The binder covers a patch of strands and adjoining loops where exposed hydrophobic side chains lie among acidic and basic ones. The target is a polymer-forming cytoskeletal protein from Alphaproteobacteria, possibly just one domain of it, and the binder is a nanobody. Every structure and binding effect here is a computational prediction, and none comes from experiment.

Target: MATSETGKKLVVGKDICLSGEITACDTLVVEGQVEASLQGSRVFEVAECGDFKGNVEIEIAEIRGRFEGELVANSRLIIRRSGIATGNIRYRELEIEQGGRISGSVEVLPETGEGSPKESTEGT

Starting nanobody: QVQLQESGGGLVQPGGSLRLSCAASGDISSISSIGWYRQSPGKQRELVATIFSDGKPFHVYSVKGRFTISRENAKNAWYLQMNSLKPEDTGVYYCHAFRYRRPSSWGQGTQVTVSS

The two are predicted to dock like this:
């Protein structure tokens, strides 16, 4: 439910296990265990003891715990010393602390997402 | 294109406060979020806080409770209120405009020095 802030925030606390599809939440904070798809969010946080498995597309991610699955961070992916992100990881900018880990398929998103036809056949 | 100008940096004692300002001009409606970053000597630039176009803030773990990002609704201005400042907060603070599927923009930075 909404706090006194402008966006909706969901916190999955320690020892809570949640599975399913999460929509209409602006910020997800994982302190427990979640297996889900996250749609329509802008902020994704995995706390040190949190464990998330599934698909996430957001603007900013801060990973202090474990993530496994597909992650698209359209602005910034932040991986802290204890953070582990595994799977299909795509980001525009990366901030990673010593000890943080990323593995699997890793791709940097382009600054412009416009898929242009191949206009360069004329050599510009 | 979006142009950004920071102000409000300076020298302050530990425990003190500063308020940084970021003014934007140009294609403001294209801004998805405004972020504050800092760069300490010898370190990489790091995100401190972000505020989205609808006013929703995000603060990285290390500054929660001490720093507050905000926006002045009637102006193209954004602020970072920094309280309980520590020597470790010393650095150049940059305003950054993120634009979805477009190049982002950086300000030129404002120096914050925390020392006794």
């Amino acid at each position: 439910m909404a706090t006194s802030e402008t966006g909706k925030k969901l916190v999955v606390g320690k020892d809570i296990c949640l599975s399913g599809e999460i929509t209409a939440c602006d910020t997800l904070v994982v302190e427990g265990q979640v297996e889900a798809s996250l749609q329509g969010s802008r902020v994704f946080e995995v706390a040190e003891c949190g464990d998330f498995k599934g698909n996430v597309e957001i603007e900013i991610a801060e990973i202090r715990g474990r993530f496994e699955g597909e992650l698209v961070a359209n602005s910034r992916l932040i991986i802290r010393r204890s953070g582990i992100a595994t799977g299909n990881i795509r980001y525009r900018e990366l901030e990673i602390e010593q000890g943080g880990r990323i593995s699997g398929s890793v791709e940097v998103l382009p600054e412009t997402g416009e898929g242009s036809p191949k206009e360069s056949t004329e050599g510009t | 294109q979006v142009q950004l100008q920071e102000s409000g940096g300076g020298l302050v004692q530990p425990g003190g406060s500063l308020r940084l300002s970021c003014a934007a001009s140009g294609d403001i409606s294209s801004i998805s979020s405004i972020g504050w970053y800092r760069q300490s000597p010898g370190k990489q630039r790091e995100l401190v806080a972000t505020i989205f176009s609808d006013g929703k803030p995000f603060h990285v773990y290390s500054v929660k409770g001490r720093f507050t990002i905000s926006r002045e609704n009637a102006k193209n201005a954004w602020y970072l209120q920094m309280n309980s400042l520590k020597p470790e907060d010393t650095g150049v603070y940059y305003c950054h405009a993120f634009r979805y599927r477009r190049p982002s923009s950086w300000g030129q930075g404002t120096q914050v020095t925390v020392s006794s």

Numbering is sequential along each chain, with no antibody scheme. At the start, the nanobody's CDR2 lies across the target's Arg42, Val43 and Ile60. Its framework meets the target's Glu45, Glu62, Arg76, Ile78 and Glu95, and CDR3 reaches the target's Asn74 and Arg92. All mutations are in the nanobody, and each design is built on and compared with the current lead, initially this sequence.

With F52D+Y100L applied, contact with the target should weaken sharply. The binder's Phe52 rests against the target's Arg42, Val43 and Glu59, and its Tyr100 against Asn74. The mutant has no reliable docked structure. Swapping a broad ring for a carboxylate near Glu59 could cost packing and add repulsion, but the loss of the tyrosine may matter too.

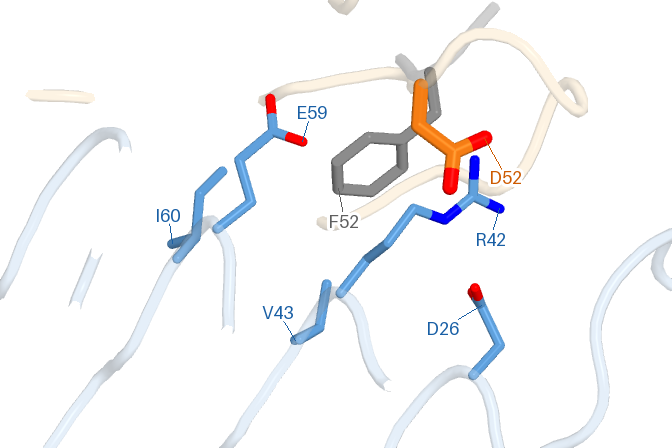
F52D on the earlier pose near the target's Arg42, Val43 and Glu59, with the old side chain gray, the new one orange and target residues blue. Only one of the repeated predictions is pictured each time, with dashes for its possible hydrogen bonds; the text goes by what most predictions agree on, which may be fewer bonds.

When T50V+K56L+P103T is modeled, the complex is stabilized. The binder's Val50 sits on the target's Ile60 as the threonine did. Leu56 keeps the lysine's contact with the target's Asp26 and trades Gly7 for Arg42, while Thr103 loses the proline's faint contacts. The binder shifts, bringing its Phe58 against the target's Glu62 and giving up a few contacts, including its Arg102 backbone hydrogen bond to the target's Arg92. Removing a positive charge near Arg42 may help, though no mutation is tested alone. All three carry forward as the current lead.

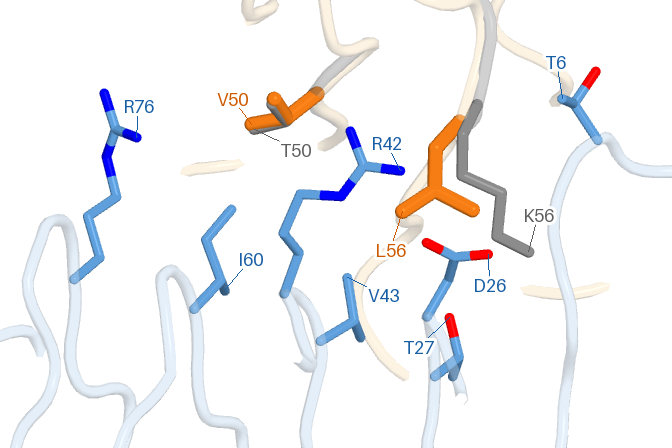
K56L and T50V with the target's Asp26, Arg42 and Ile60.

As for D54G+F58Y, the prediction is much looser binding. In the lead, the binder's Asp54 forms a salt bridge with the target's Arg42, and its Phe58 spans Val43, Glu45, Ile60, Glu62 and Ile78. Glycine cannot make that bridge, and tyrosine adds a hydroxyl that may not fit. Either could explain why no convincing pose emerges.

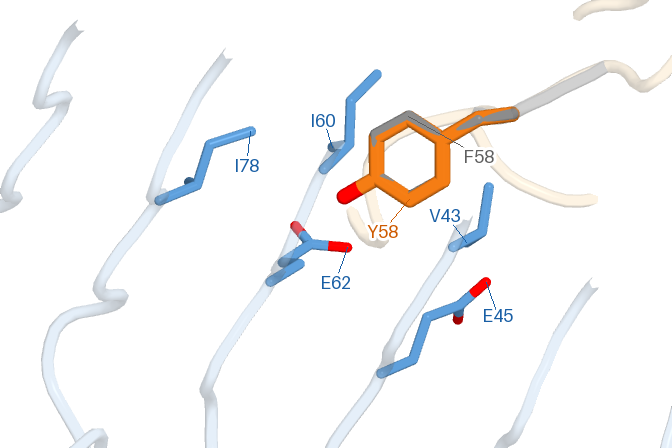
F58Y on the earlier pose, among the target's Val43, Glu45, Ile60, Glu62 and Ile78.

Compared with the current lead, V50N+F58M shows a predicted gain in affinity. The binder's Asn50 still touches the target's Ile60, while Met58 covers only Val43 and Ile60, less than the ring did. The pose moves, returning the binder's Leu47 to Ile60 and putting its Lys64 near the target's like-charged Lys9. These contacts don't readily explain the gain. Both mutations go into the new lead.

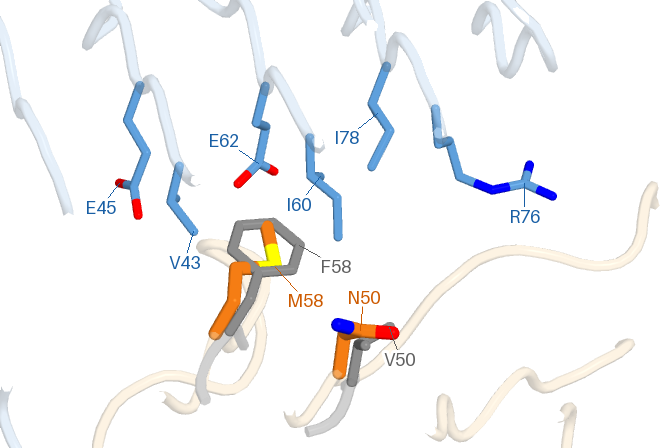
F58M and V50N with the target's Val43, Ile60 and neighboring residues.

Applying L56R+F98G should weaken the interaction greatly, and the model finds no dependable placement. The lead's Leu56 lies against the target's Asp26 and Arg42, and its Phe98 against Arg92. An arginine at 56 could pair with Asp26 but might also repel Arg42. Glycine at 98 removes a side chain and may loosen CDR3.

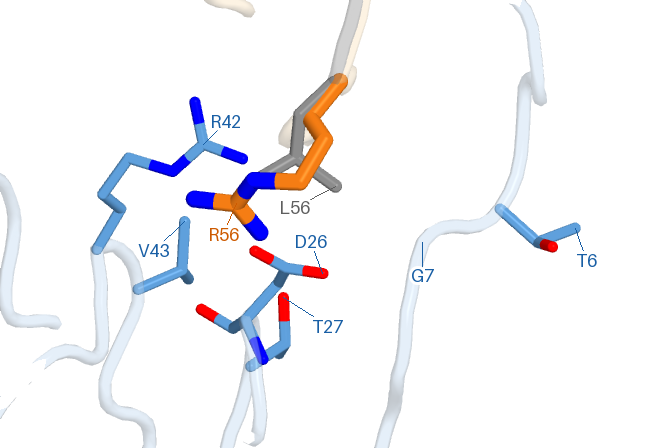
L56R on the earlier pose beside the target's Asp26 and Arg42.

Modeling N50R+S104N gives a strongly destabilized complex with no trustworthy pose. The binder's Asn50 touches the target's Ile60, whereas Ser104 has no steady partner. That makes the arginine the likelier culprit, since it puts a long, charged side chain against a hydrophobic spot.

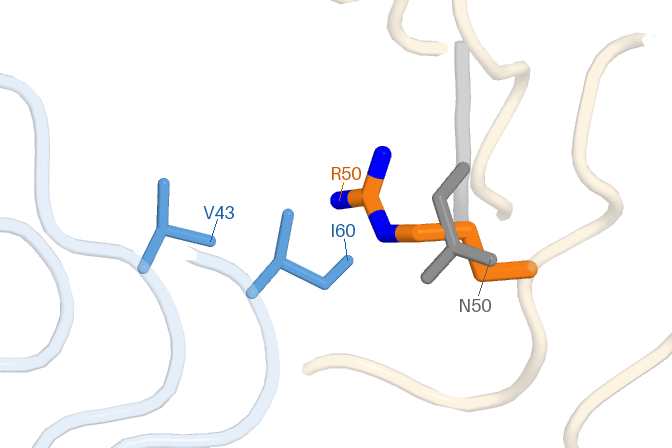
N50R by the target's Val43 and Ile60.

For N50L+F98Y, expect far looser binding. Leucine looks a natural partner for the target's Ile60, and tyrosine only adds a hydroxyl to the ring that meets the target's Arg92, yet the binder no longer docks convincingly. Position 50 may have little room, given that threonine, valine and asparagine are all compact, but the pair cannot be separated.

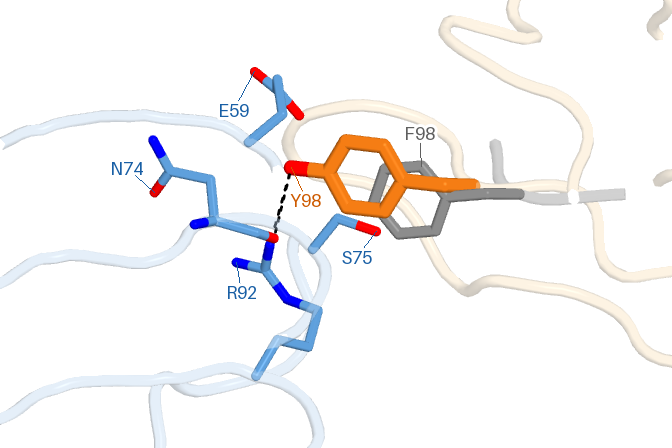
F98Y with the target's Glu59, Asn74, Ser75 and Arg92.

Relative to the lead, D54S+L56M shows a large computed loss of affinity. Serine lacks the charge that pairs the binder's Asp54 with the target's Arg42, and methionine replaces the branched leucine lying against that same arginine. With no settled pose to inspect, I can only suspect the missing salt bridge.

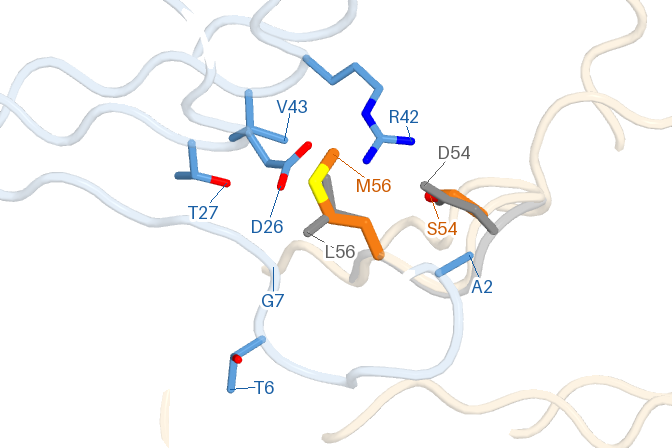
L56M and D54S on the earlier pose near the target's Asp26 and Arg42.

With G55D+R101E in place, the interaction should be much weaker, and docking becomes uncertain. The binder's Gly55 has no steady contact, and its Arg101 only grazes the target's Thr112 and Glu114, so lost contacts explain little. Glycine may be needed to shape the CDR2 turn, or the added negative charge may be unwelcome on this acid-rich target.

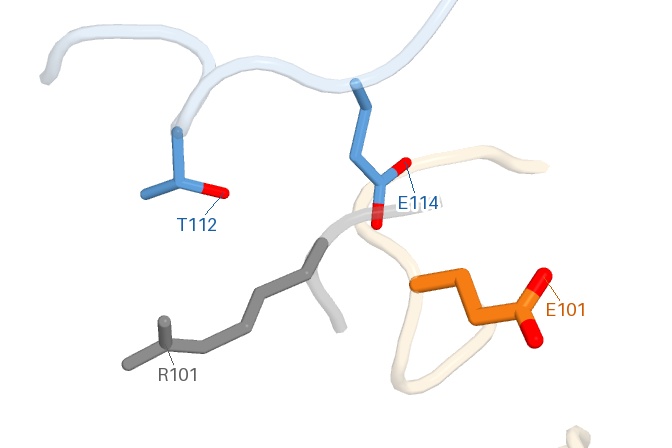
R101E on the earlier pose with the target's Thr112 and Glu114.

In the model of L56F+S105T, the complex is heavily destabilized. The binder's Phe56 touches the target's Gly7 and Asp26 and loses the leucine's contact with Arg42, while position 105 stays off the interface. The ring may be the wrong shape to sit against the arginine.

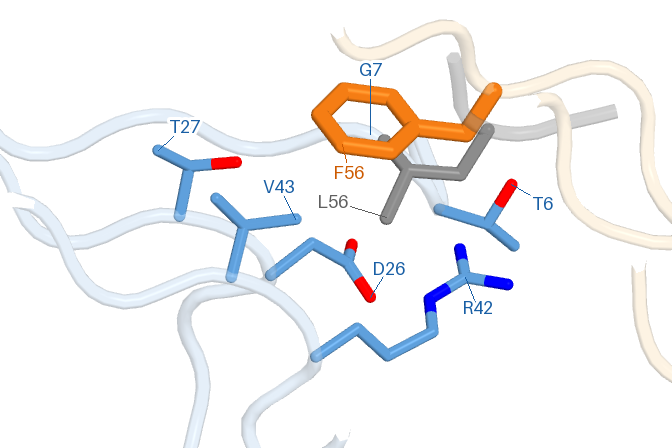
L56F with the target's Gly7, Asp26 and Arg42.

Regarding L56Y+S104D, the binder is predicted to hold on far more loosely. Another aromatic replaces the leucine against the target's Asp26 and Arg42, and a charge appears at a binder position with no regular contact. No credible pose results. Poor fit of a ring at 56 would agree with the phenylalanine design, though Asp104 may contribute.

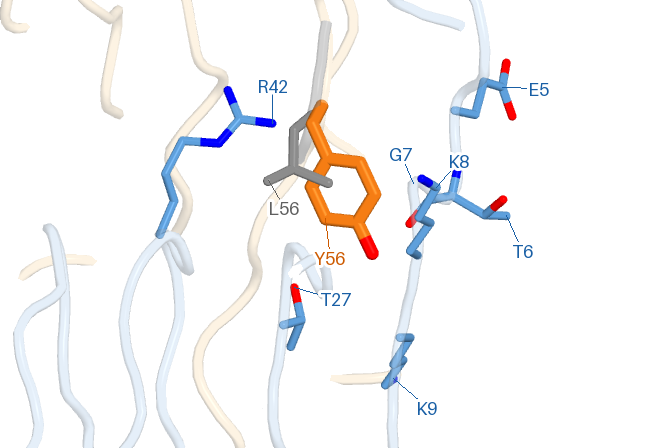
L56Y on the earlier pose near the target's Gly7, Thr27 and Arg42.

Against the current lead, R102K+S104N shows a predicted loss of affinity. The binder's Arg102 leans on the target's Glu114, and lysine lets that contact go despite having the same charge. Asn104 makes no lasting contact. Since this design still docks with S104N, the earlier collapse of N50R+S104N points more toward the arginine at 50.

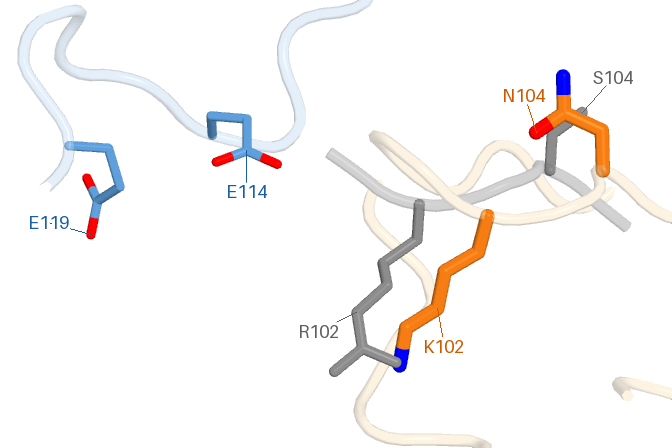
R102K and S104N with the target's Glu114 and Glu119.

When M58F+F98R is applied, contact with the target should strengthen. The binder's restored Phe58 extends beyond the target's Val43 and Ile60 to Glu45, Glu62 and Ile78 again. Arg98 gives up the ring's contact with the target's Arg92 and merely brushes Ser75 and Glu93, and the pose adjusts. The wider packing at 58 is a plausible reason, but methionine there was also part of a gain, so the surrounding residues probably matter. This becomes the current lead.

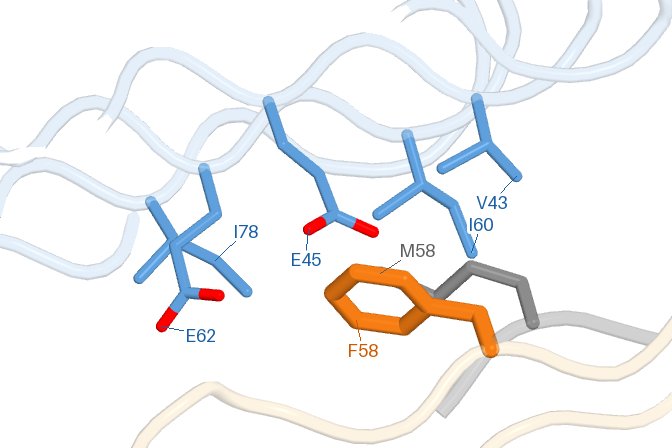
M58F with the target's Val43, Glu45, Ile60, Glu62 and Ile78.

Once D54E+L56I+T103V is modeled, the complex is severely destabilized and has no well-defined pose. The binder's Thr103 has no steady contact, so attention falls on the residues facing the target's Arg42. Glutamate keeps the charge of Asp54 but is longer, and isoleucine branches closer to the backbone than Leu56. Exact geometry may count here as well as chemistry.

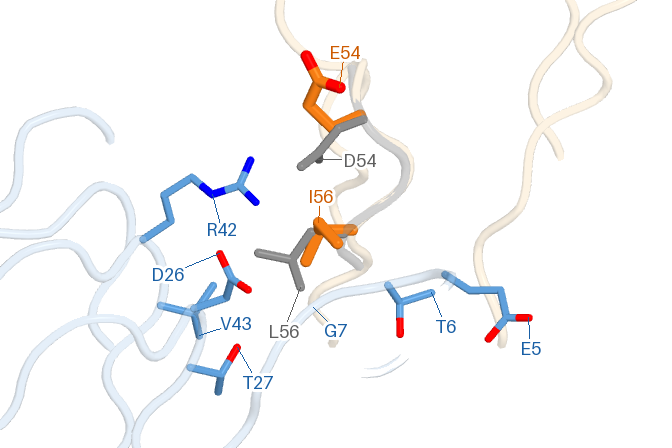
L56I and D54E on the earlier pose near the target's Asp26 and Arg42.

Turning to D54S+F58T, predicted binding is much looser. The binder loses its charged partner for the target's Arg42, and threonine is probably too short to span Val43, Ile60 and Ile78. With both sites altered, the model cannot place it with confidence.

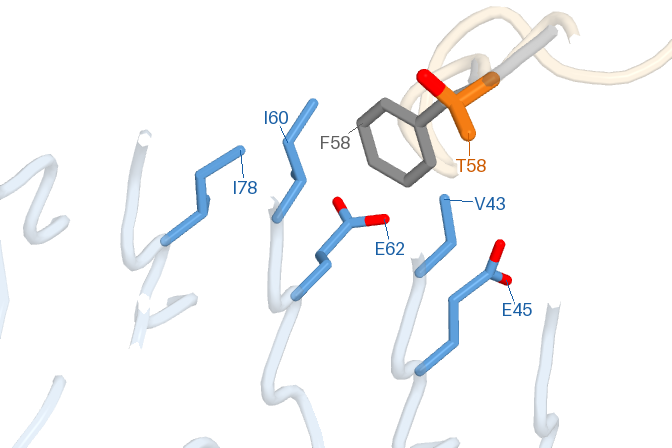
F58T on the earlier pose with the target's Val43, Ile60 and Ile78.

Set beside the lead, L56Q+R101K shows a steep drop in computed affinity. The binder's Gln56 keeps contact with the target's Asp26 and Arg42 and adds hydrogen bonds to Thr27 and Arg42. Position 101 has no steady contact either way. The pose shifts, so the binder's Phe52 gains the target's Val43 while its Phe58 leaves Ile78. New hydrogen bonds need not be a net gain, perhaps because polar groups must shed water to form them.

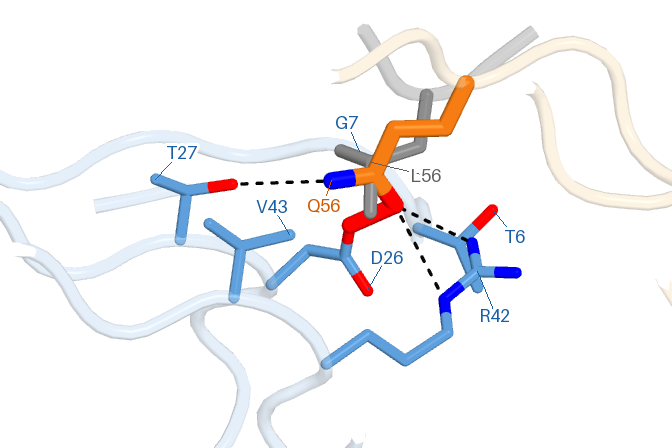
L56Q with the target's Asp26, Thr27 and Arg42.

With D54Q+R102L+T103Y applied, contact should weaken considerably. The salt bridge to the target's Arg42 is gone, and the binder adopts a different pose in which its Gln54 hydrogen-bonds to the target's Glu57 and, through a backbone interaction, Arg90. Binder positions 102 and 103 have no steady contact before or after. The move suggests that Asp54 helps fix where the nanobody sits.

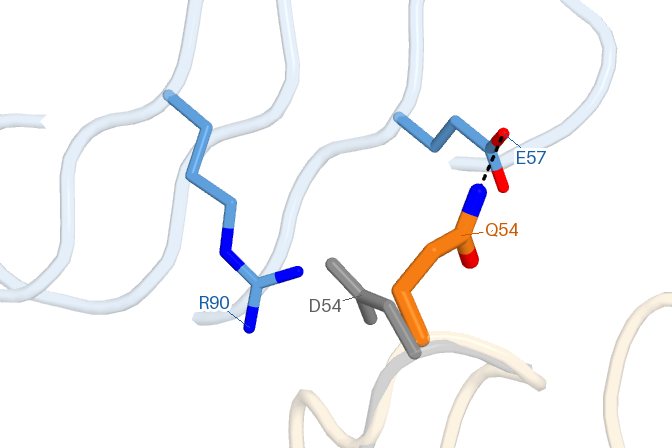
D54Q with the target's Glu57 and Arg90, the old binder laid onto the new pose.

The best design overall is the lead produced by M58F+F98R, which differs from the start by T50N+K56L+F98R+P103T. It is predicted to bind far better than the starting nanobody, and its interface is modeled with confidence.

Final nanobody: QVQLQESGGGLVQPGGSLRLSCAASGDISSISSIGWYRQSPGKQRELVANIFSDGLPFHVYSVKGRFTISRENAKNAWYLQMNSLKPEDTGVYYCHARRYRRTSSWGQGTQVTVSS

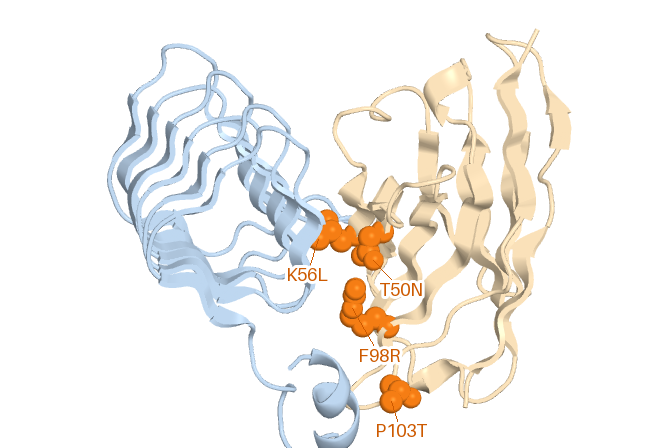
The whole final complex, with the target pale blue, the binder pale orange and side chains that differ from the start as orange spheres.

The predictions favor a binder that covers the target's Val43, Ile60 and Ile78 while holding Arg42 at the edge. That means phenylalanine at binder position 58, with methionine a workable alternative, a compact residue such as asparagine at 50, and Phe52 against the target's Arg42, Glu59 and Ile60. For Arg42 they favor the binder's Asp54 as a salt-bridge partner and Leu56 packed alongside. The framework contributes too: the binder's Tyr37 and Leu47 lie on the target's Arg76, Tyr61 makes a backbone hydrogen bond with Glu62, and Lys64 pairs with Glu45. CDR3 ends up with little steady contact, and arginine is accepted at 98.

The predictions argue against replacing the binder's Asp54 or Leu56, even conservatively, against larger residues at 50, and against tyrosine or threonine at 58. Acidic substitutions at 52, 55, 101 and 104 also appear only in designs with large predicted losses. Every mutation came with at least one other, so these preferences are inferences, best supported at 54 and 56, where they recur across several designs.